Client: My target is NADH oxidase from a Flavobacteriales bacterium, possibly just one domain of it: MTAEELKNKIDKKSNIQIIDLREEYEFEDGSICNTNIPMGEVINRLHEINNKGEVVMFCKSGKRSKSMVFMLQKKFGLKHIQQLEGGYEAWCENN

The starting binder is this nanobody: DVQLVESGGGLVQPGGSLRLSCAASESISSSDNIAWYRQGPGEQRELVAVIADYGNIYYADSVKGRFTISRDNAKNMVYLLMSNLRPEDTAVYYCNRLPSKPWGQGTQVTVSS

Modelled complex:
């Protein structure tokens, strides 16, 4: 999912869960959303992720979130989870 | 909605083996993603193993090579075969359908001489 697509979904008030995978200090400095699950905690906090609808995860640049989403989809069968391409950096460039 | 009940825990010596069972209240399919978690004394709950859609299996590094997750859809069962058990494997073990559901009672595994 691109930053432009995410902005459109937010503007349309689509039913989407947005999860910030960055560290707490990064989340507190500014985020797209109100939900922070640092990357190292995700596997142990899967119960906080919606099991229906769209879910988007992001990190700073999109590299780590791409790897995490791949594992969640392929190893854990959670096909509804996507990453934000280009991460928080791409979001800030477009917003 | 599927309810899951853990069983098969007990006291076992180091190096021993134990098989945990996760019984589903309804038919489970190959598309159901079932996980085992554990929580040791004073520790946070951690993921142990996942069995997902046809043949996709994940193990935590701490148990890889010692634990085997499997399912028997005809019996609505998921199993965790634990081999070469160590004292650090002592925990309450939970099974859950991913990504989230309320936790069950769990089953206690104690590895001690």

Where does it sit?

Consultant: The site spans two stretches of the target, roughly I43 to K52 and K75 to H80, each running from a helix into a loop. Binder L47, V50, A52, Y58 and L98 gather around target F76. Binder N33, Y37 and P99 hydrogen-bond to the target's backbone, and binder D53 forms a salt bridge with target K79. Numbering is sequential along each chain, with no antibody scheme.

All structures here, and all gains, losses and ties in binding, are computed rather than measured. Each round is compared with the baseline, the best design up to that point.

Client: What does I57D+S100L do to the binder?

Consultant: It is predicted to bind more weakly. In the baseline, I57 in CDR2 has no lasting target contact, and S100 in CDR3 only grazes target H47. The variant has no reliable pose, and such sparse contacts do not explain the loss. The starting design stays.

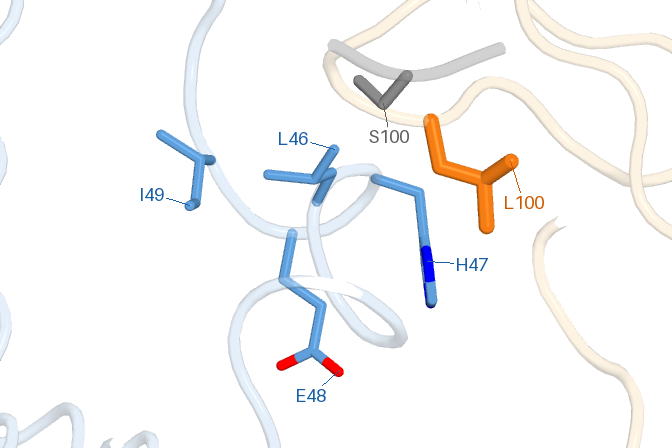
S100L beside target L46, H47, E48 and I49, with the old side chain gray, the new one orange and target residues blue. Each close-up shows one of several predicted models, with close polar atoms joined by dashes; some don't hold up in repeat predictions, and the text doesn't count them.

Client: How about S29L+I57T+N96S, one substitution in each CDR?

Consultant: Predicted affinity increases, and this becomes the baseline. Binder T57 now brushes target K75, while positions 29 and 96 have no persistent contact before or after. Binder Y37 even loses its hydrogen bond to the target I43 backbone, so the contacts leave the gain unexplained.

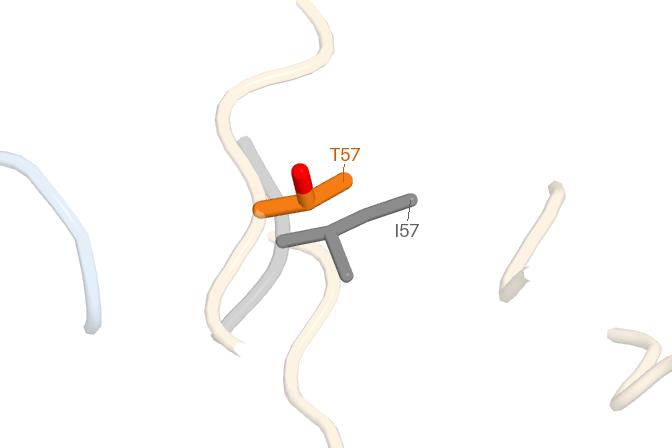
I57T, with no target residue near enough to draw.

Client: And A52V+L98E, in CDR2 and CDR3?

Consultant: The pair is predicted to bind far worse. Baseline A52 lightly touches target K75, F76 and G77, and L98 rests against target L46 and F76. The variant cannot be placed with confidence. Burying a charged glutamate among hydrophobic side chains is probably costly, though the valine may contribute.

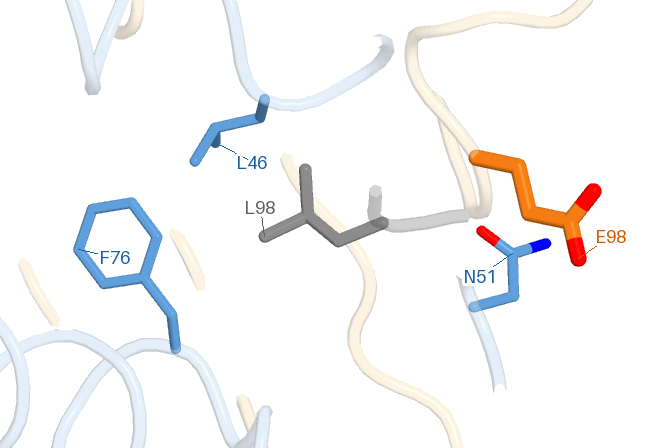
L98E overlaid on the earlier pose, with target L46, N51 and F76.

Client: What happens with N56E+P99H?

Consultant: Predicted affinity decreases sharply. N56 in CDR2 only skims target K74 and K75, but P99 in CDR3 lies against target L46 and N51 and shares a backbone hydrogen bond with target H47. No dependable pose emerges, perhaps because histidine is too bulky where the backbones meet.

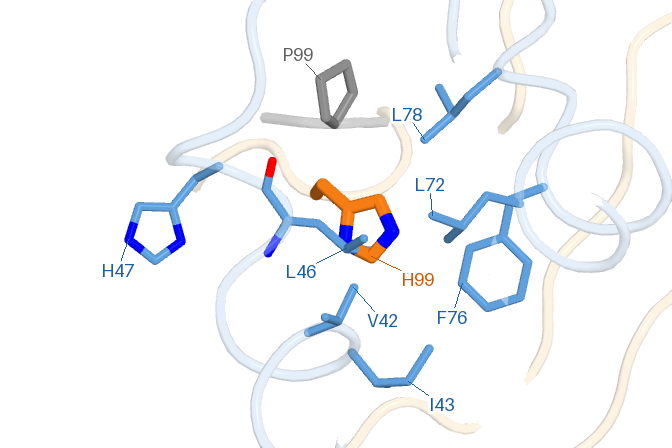
P99H overlaid on the earlier pose, with target residues including I43, L46, H47 and F76.

Client: What about A52S+Y58L, both in CDR2?

Consultant: This variant is predicted to bind much more weakly, and its placement is uncertain. It removes the binder ring lying against target K75 and F76 and adds a polar hydroxyl near the same stretch. Either substitution could be responsible.

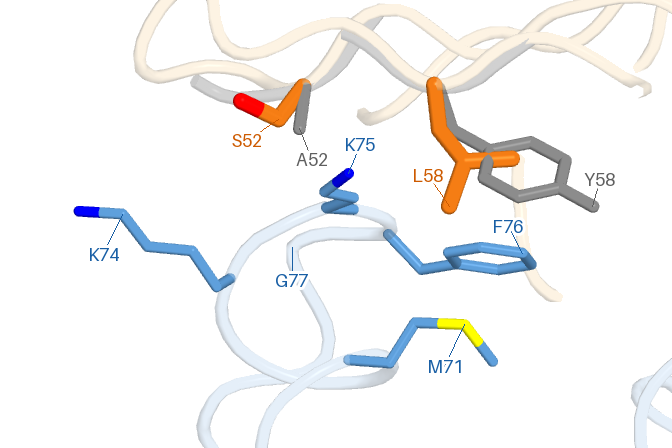
A52S+Y58L overlaid on the earlier pose, with target M71, K74, K75, F76 and G77.

Client: And L98H alone?

Consultant: It is predicted to bind far worse, with no trustworthy pose. Here the loss belongs to a single substitution. Leucine's nonpolar branches presumably suit target L46 and F76 better than histidine's flat, polar ring, which needs hydrogen-bond partners when buried.

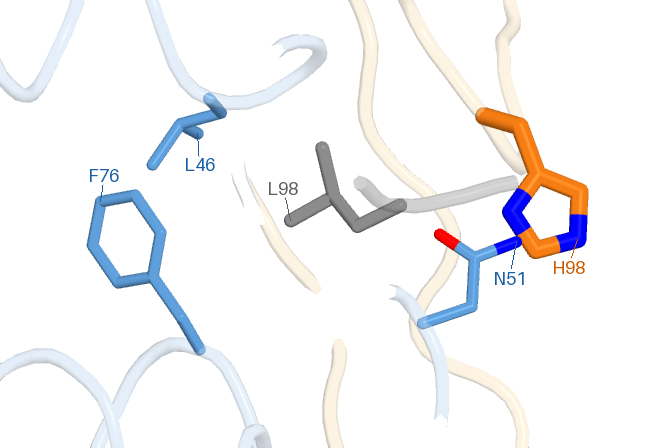
L98H overlaid on the earlier pose, with target L46, N51 and F76.

Client: How does Y58F+P99V fare?

Consultant: Predicted affinity decreases greatly. Phenylalanine keeps the ring that meets target K75 and F76 but lacks the hydroxyl, while valine puts a branched side chain beside the backbone bond to target H47. Without a reliable pose, the two effects cannot be separated.

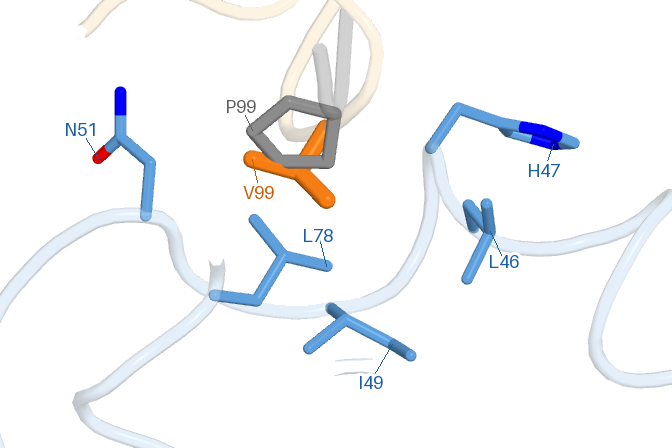
P99V with target L46, H47, I49, N51 and L78.

Client: What about Y58G+P99G, at the same positions?

Consultant: The pair is predicted to bind more tightly and joins the baseline. Binder G58 keeps only a light touch on target K75 and F76. G99 gives up proline's packing but hydrogen-bonds to the backbone of target I49 as well as H47.

The pose also shifts. In CDR1, N33 leaves target F76 and G77 and bonds to target N51, while binder D32 gains a hydrogen bond to N51 and a salt bridge with target K52. Glycine's small size and flexibility may permit this rearrangement, but neither substitution can take the credit alone.

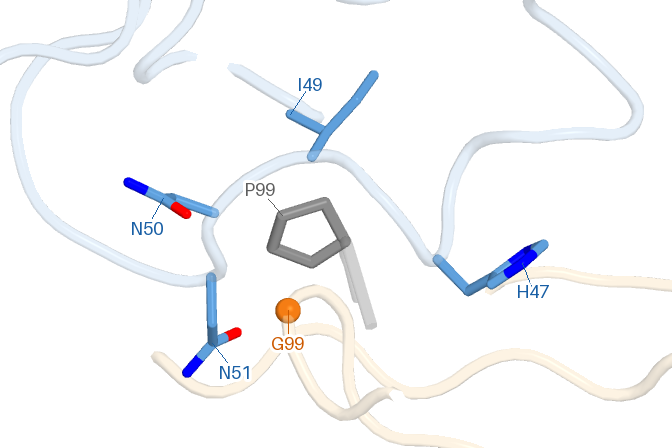
P99G with the old binder overlaid on the new pose, beside target H47, I49, N50 and N51.

Client: What comes of V50I+Y59F+R97S?

Consultant: It is predicted to bind worse, so the baseline stands. In CDR2, I50 reaches target L78 in addition to F76, and position 59 stays marginal. In CDR3, however, S97 loses most of arginine's contact with target N51, and L98 comes away from target L46. Those losses may outweigh the added packing.

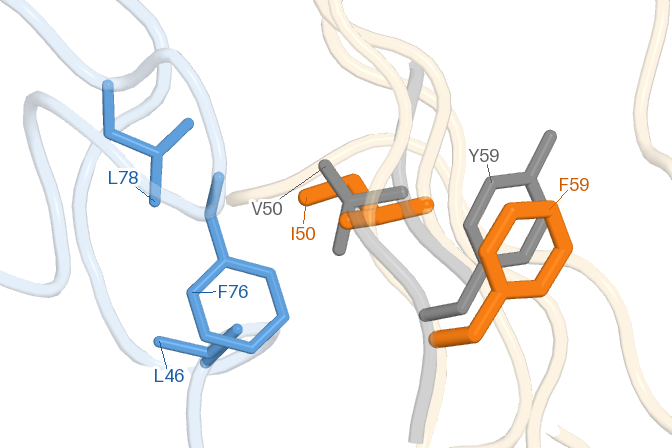
V50I+Y59F with target L46, F76 and L78.

Client: And R97K+G99K, within CDR3?

Consultant: Predicted affinity decreases steeply, and no pose is convincing. Lysine preserves the charge of binder R97, which leans on target N51. At position 99, it adds a long side chain where the binder's backbone meets target H47 and I49, making crowding a plausible cause.

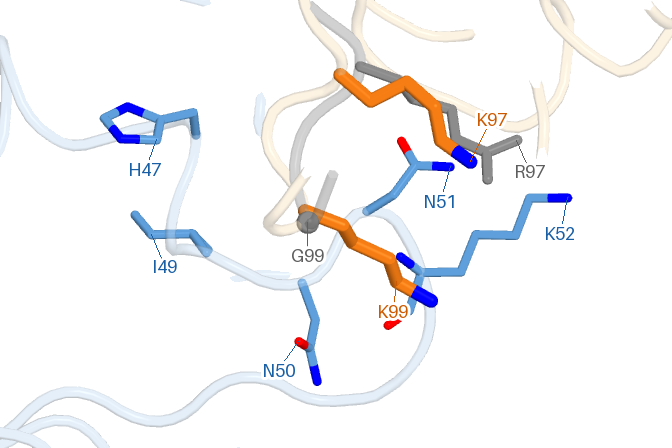
R97K+G99K overlaid on the earlier pose, with target H47, I49, N50, N51 and K52.

Client: What if S96N restores the original residue?

Consultant: That design is predicted to bind far more weakly and has no settled pose. Binder S96 only grazes target H47, so direct contact explains little. The smaller serine may help CDR3 adopt its present shape, although the starting pose accommodates asparagine. S96 stays.

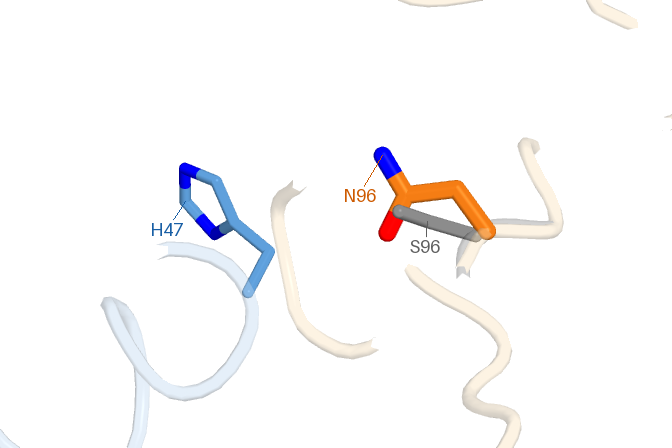
S96N overlaid on the earlier pose, with target H47.

Client: What does I34F+N56I do?

Consultant: It is predicted to bind better, and both substitutions are carried forward. Binder N56 only skims target G77 and K79, whereas I56 sits against G77. Glycine leaves its backbone exposed, which a nonpolar side chain may cover well. Position 34 in CDR1 has no steady contact either way, but an indirect contribution remains possible.

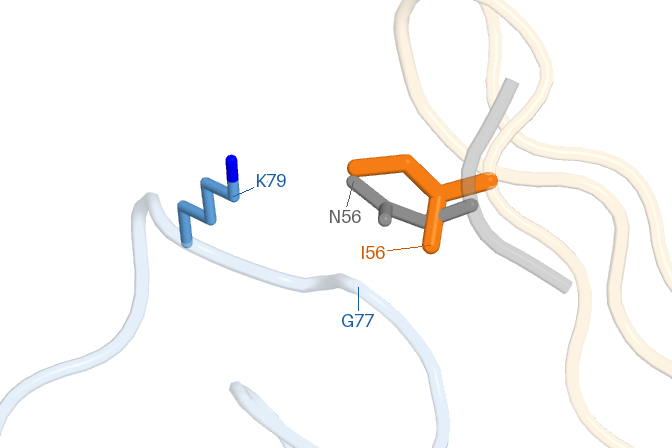
N56I with target G77 and K79.

Client: How about N33D+G58R+Y59F?

Consultant: Predicted affinity decreases by a wide margin, with no credible placement. Baseline N33 hydrogen-bonds to both the backbone and side chain of target N51 and rests on target L78. Aspartate's side chain cannot donate a hydrogen bond, which could break that network. The CDR2 substitutions, at the edge of target K75 and F76, may also matter.

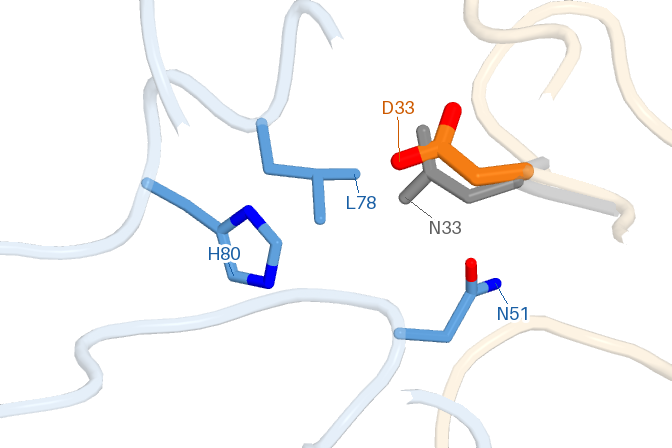
N33D overlaid on the earlier pose, with target N51, L78 and H80.

Client: And D32S+G58R?

Consultant: This pair is predicted to bind much worse, in a different pose. Binder D32's links to target N51 and K52 disappear, and S32 merely brushes target N15 and N50. Binder R58 forms a salt bridge with target E48 but also lies near the like-charged target R45. A new salt bridge need not help when the rest of the interface moves.

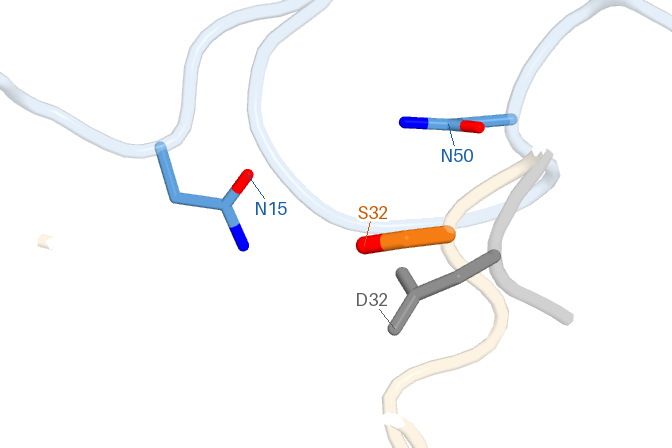
D32S with the old binder overlaid on the new pose, beside target N15 and N50.

Client: What is the outcome for A52W+L98E?

Consultant: It is predicted to bind far more weakly, with its pose unresolved. In this baseline, A52 fits against target G77, and L98 against target L46, N51 and L78. Tryptophan probably crowds the first spot, while glutamate brings charge into the largely hydrophobic second.

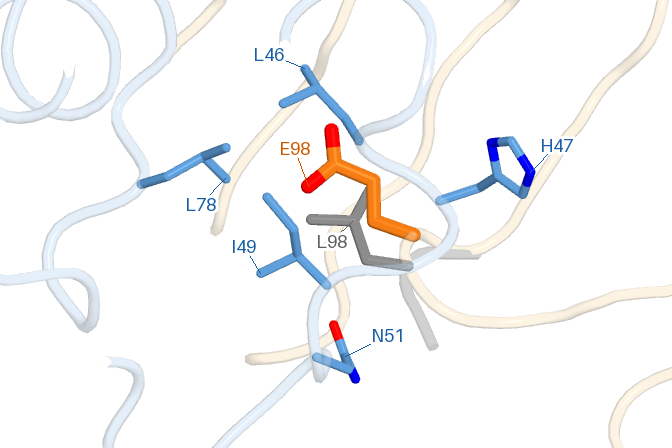
L98E overlaid on the earlier pose, with target L46, H47, I49, N51 and L78.

Client: And for A52S+L98F+G99M?

Consultant: Predicted affinity decreases heavily, and the model offers no firm pose. Phenylalanine is hydrophobic but may be the wrong shape between target L46 and L78. Methionine could obstruct the backbone bonds to target H47 and I49, and serine adds polarity by target G77. This round cannot distinguish among those explanations.

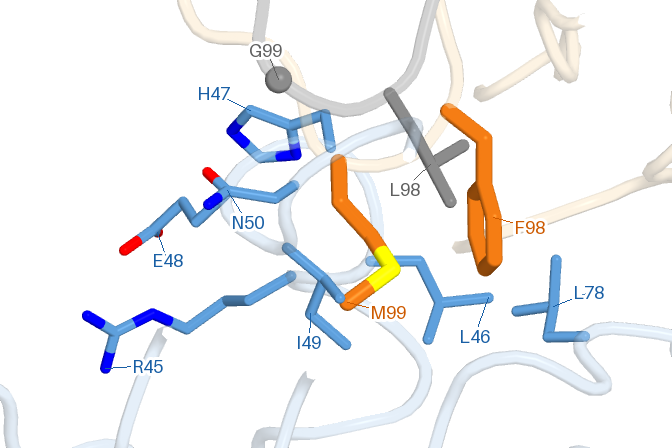
L98F+G99M overlaid on the earlier pose, with target R45 through N50 and L78.

Client: What about A52Y+R97Q?

Consultant: It is predicted to bind far worse and cannot be positioned reliably. Tyrosine may not fit where alanine meets target G77, and glutamine replaces the arginine lying along target N51. Each replacement of binder A52 comes with other substitutions, so a need for alanine is only an inference.

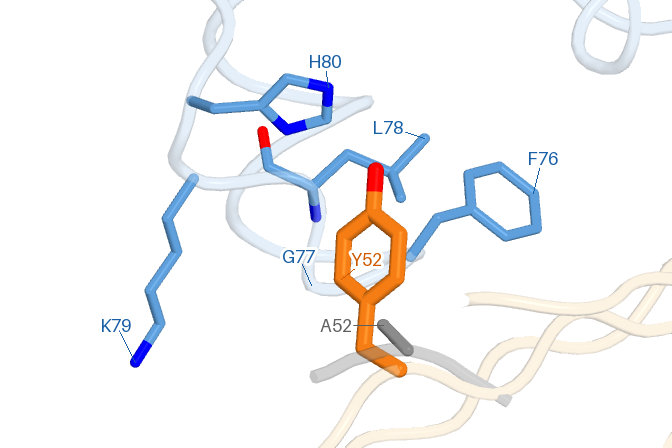
A52Y overlaid on the earlier pose, with target F76 through H80.

Client: How does R97Y do alone?

Consultant: Predicted affinity is essentially unchanged, and the baseline keeps R97. Tyrosine also lies against target N51. Around that residue, binder N33 gains packing, L98 trades packing for hydrogen bonds from its backbone, and D32 loses its hydrogen bond. These changes may cancel, and a positive charge at 97 appears dispensable.

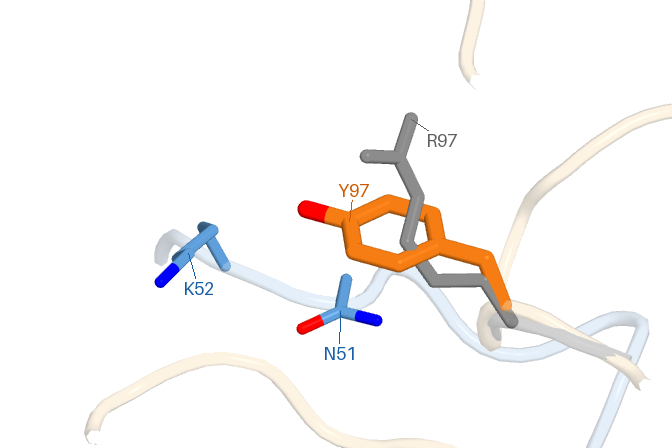
R97Y with target N51 and K52.

Client: And Y54G, in CDR2?

Consultant: It is predicted to bind more tightly and becomes the baseline. Neither tyrosine nor glycine makes a sustained target contact here, so the contacts give no explanation. Glycine might ease the turn between binder A52 and I56.

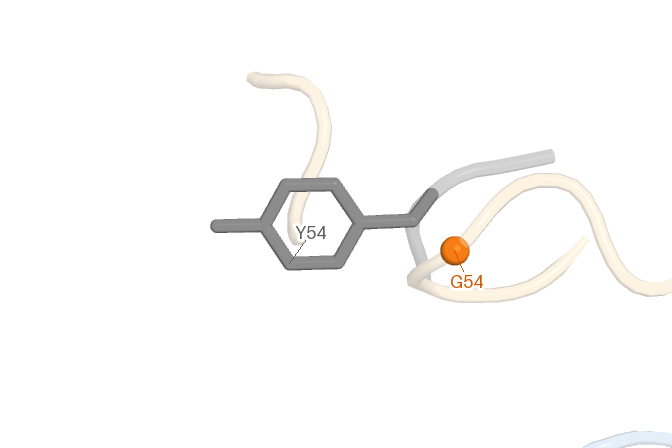
Y54G, with no target residue close enough to show.

Client: Which design is best overall?

Consultant: The one carrying S29L+I34F+Y54G+N56I+I57T+Y58G+N96S+P99G. It is predicted to bind far better than the start, with moderate confidence in the modelled interface. Its sequence is: DVQLVESGGGLVQPGGSLRLSCAASESILSSDNFAWYRQGPGEQRELVAVIADGGITGYADSVKGRFTISRDNAKNMVYLLMSNLRPEDTAVYYCSRLGSKPWGQGTQVTVSS

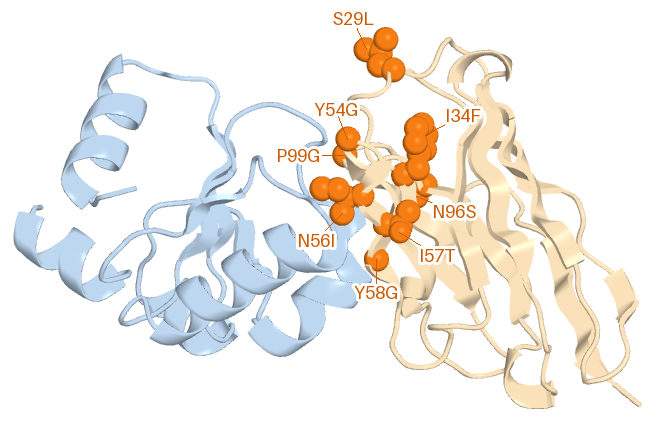
The whole final complex, with the target pale blue, the binder pale orange and side chains that differ from the start as orange spheres.

Client: So what does this target want from a binder?

Consultant: The predictions favor nonpolar side chains over target I43, L46, F76 and L78, supplied by binder L47, V50 and L98. Of these, leucine at 98 has the most direct support. Beside that patch, a small A52 and a hydrophobic I56 cover target G77.

They also favor polar partners for the target loop: binder D32 and N33 at target N51 and K52, and the G99 backbone at target H47 and I49. Either arginine or tyrosine serves at binder position 97. The framework contributes too, though no round alters it: Y37 bonds to the backbone of target L46 and H47, W103 rests on H47, and D61 pairs with target K75.

Small residues are favored at binder positions 54 and 96 despite little or no contact, and the glycines at 58 and 99 are supported as a pair. The predictions argue against polar or charged side chains at 98, a return to asparagine at 96, bulk at 52 or 99, and disturbing D32 or N33. The advice on 52, 99, 32 and 33 is less certain, because it rests on substitutions made in combination.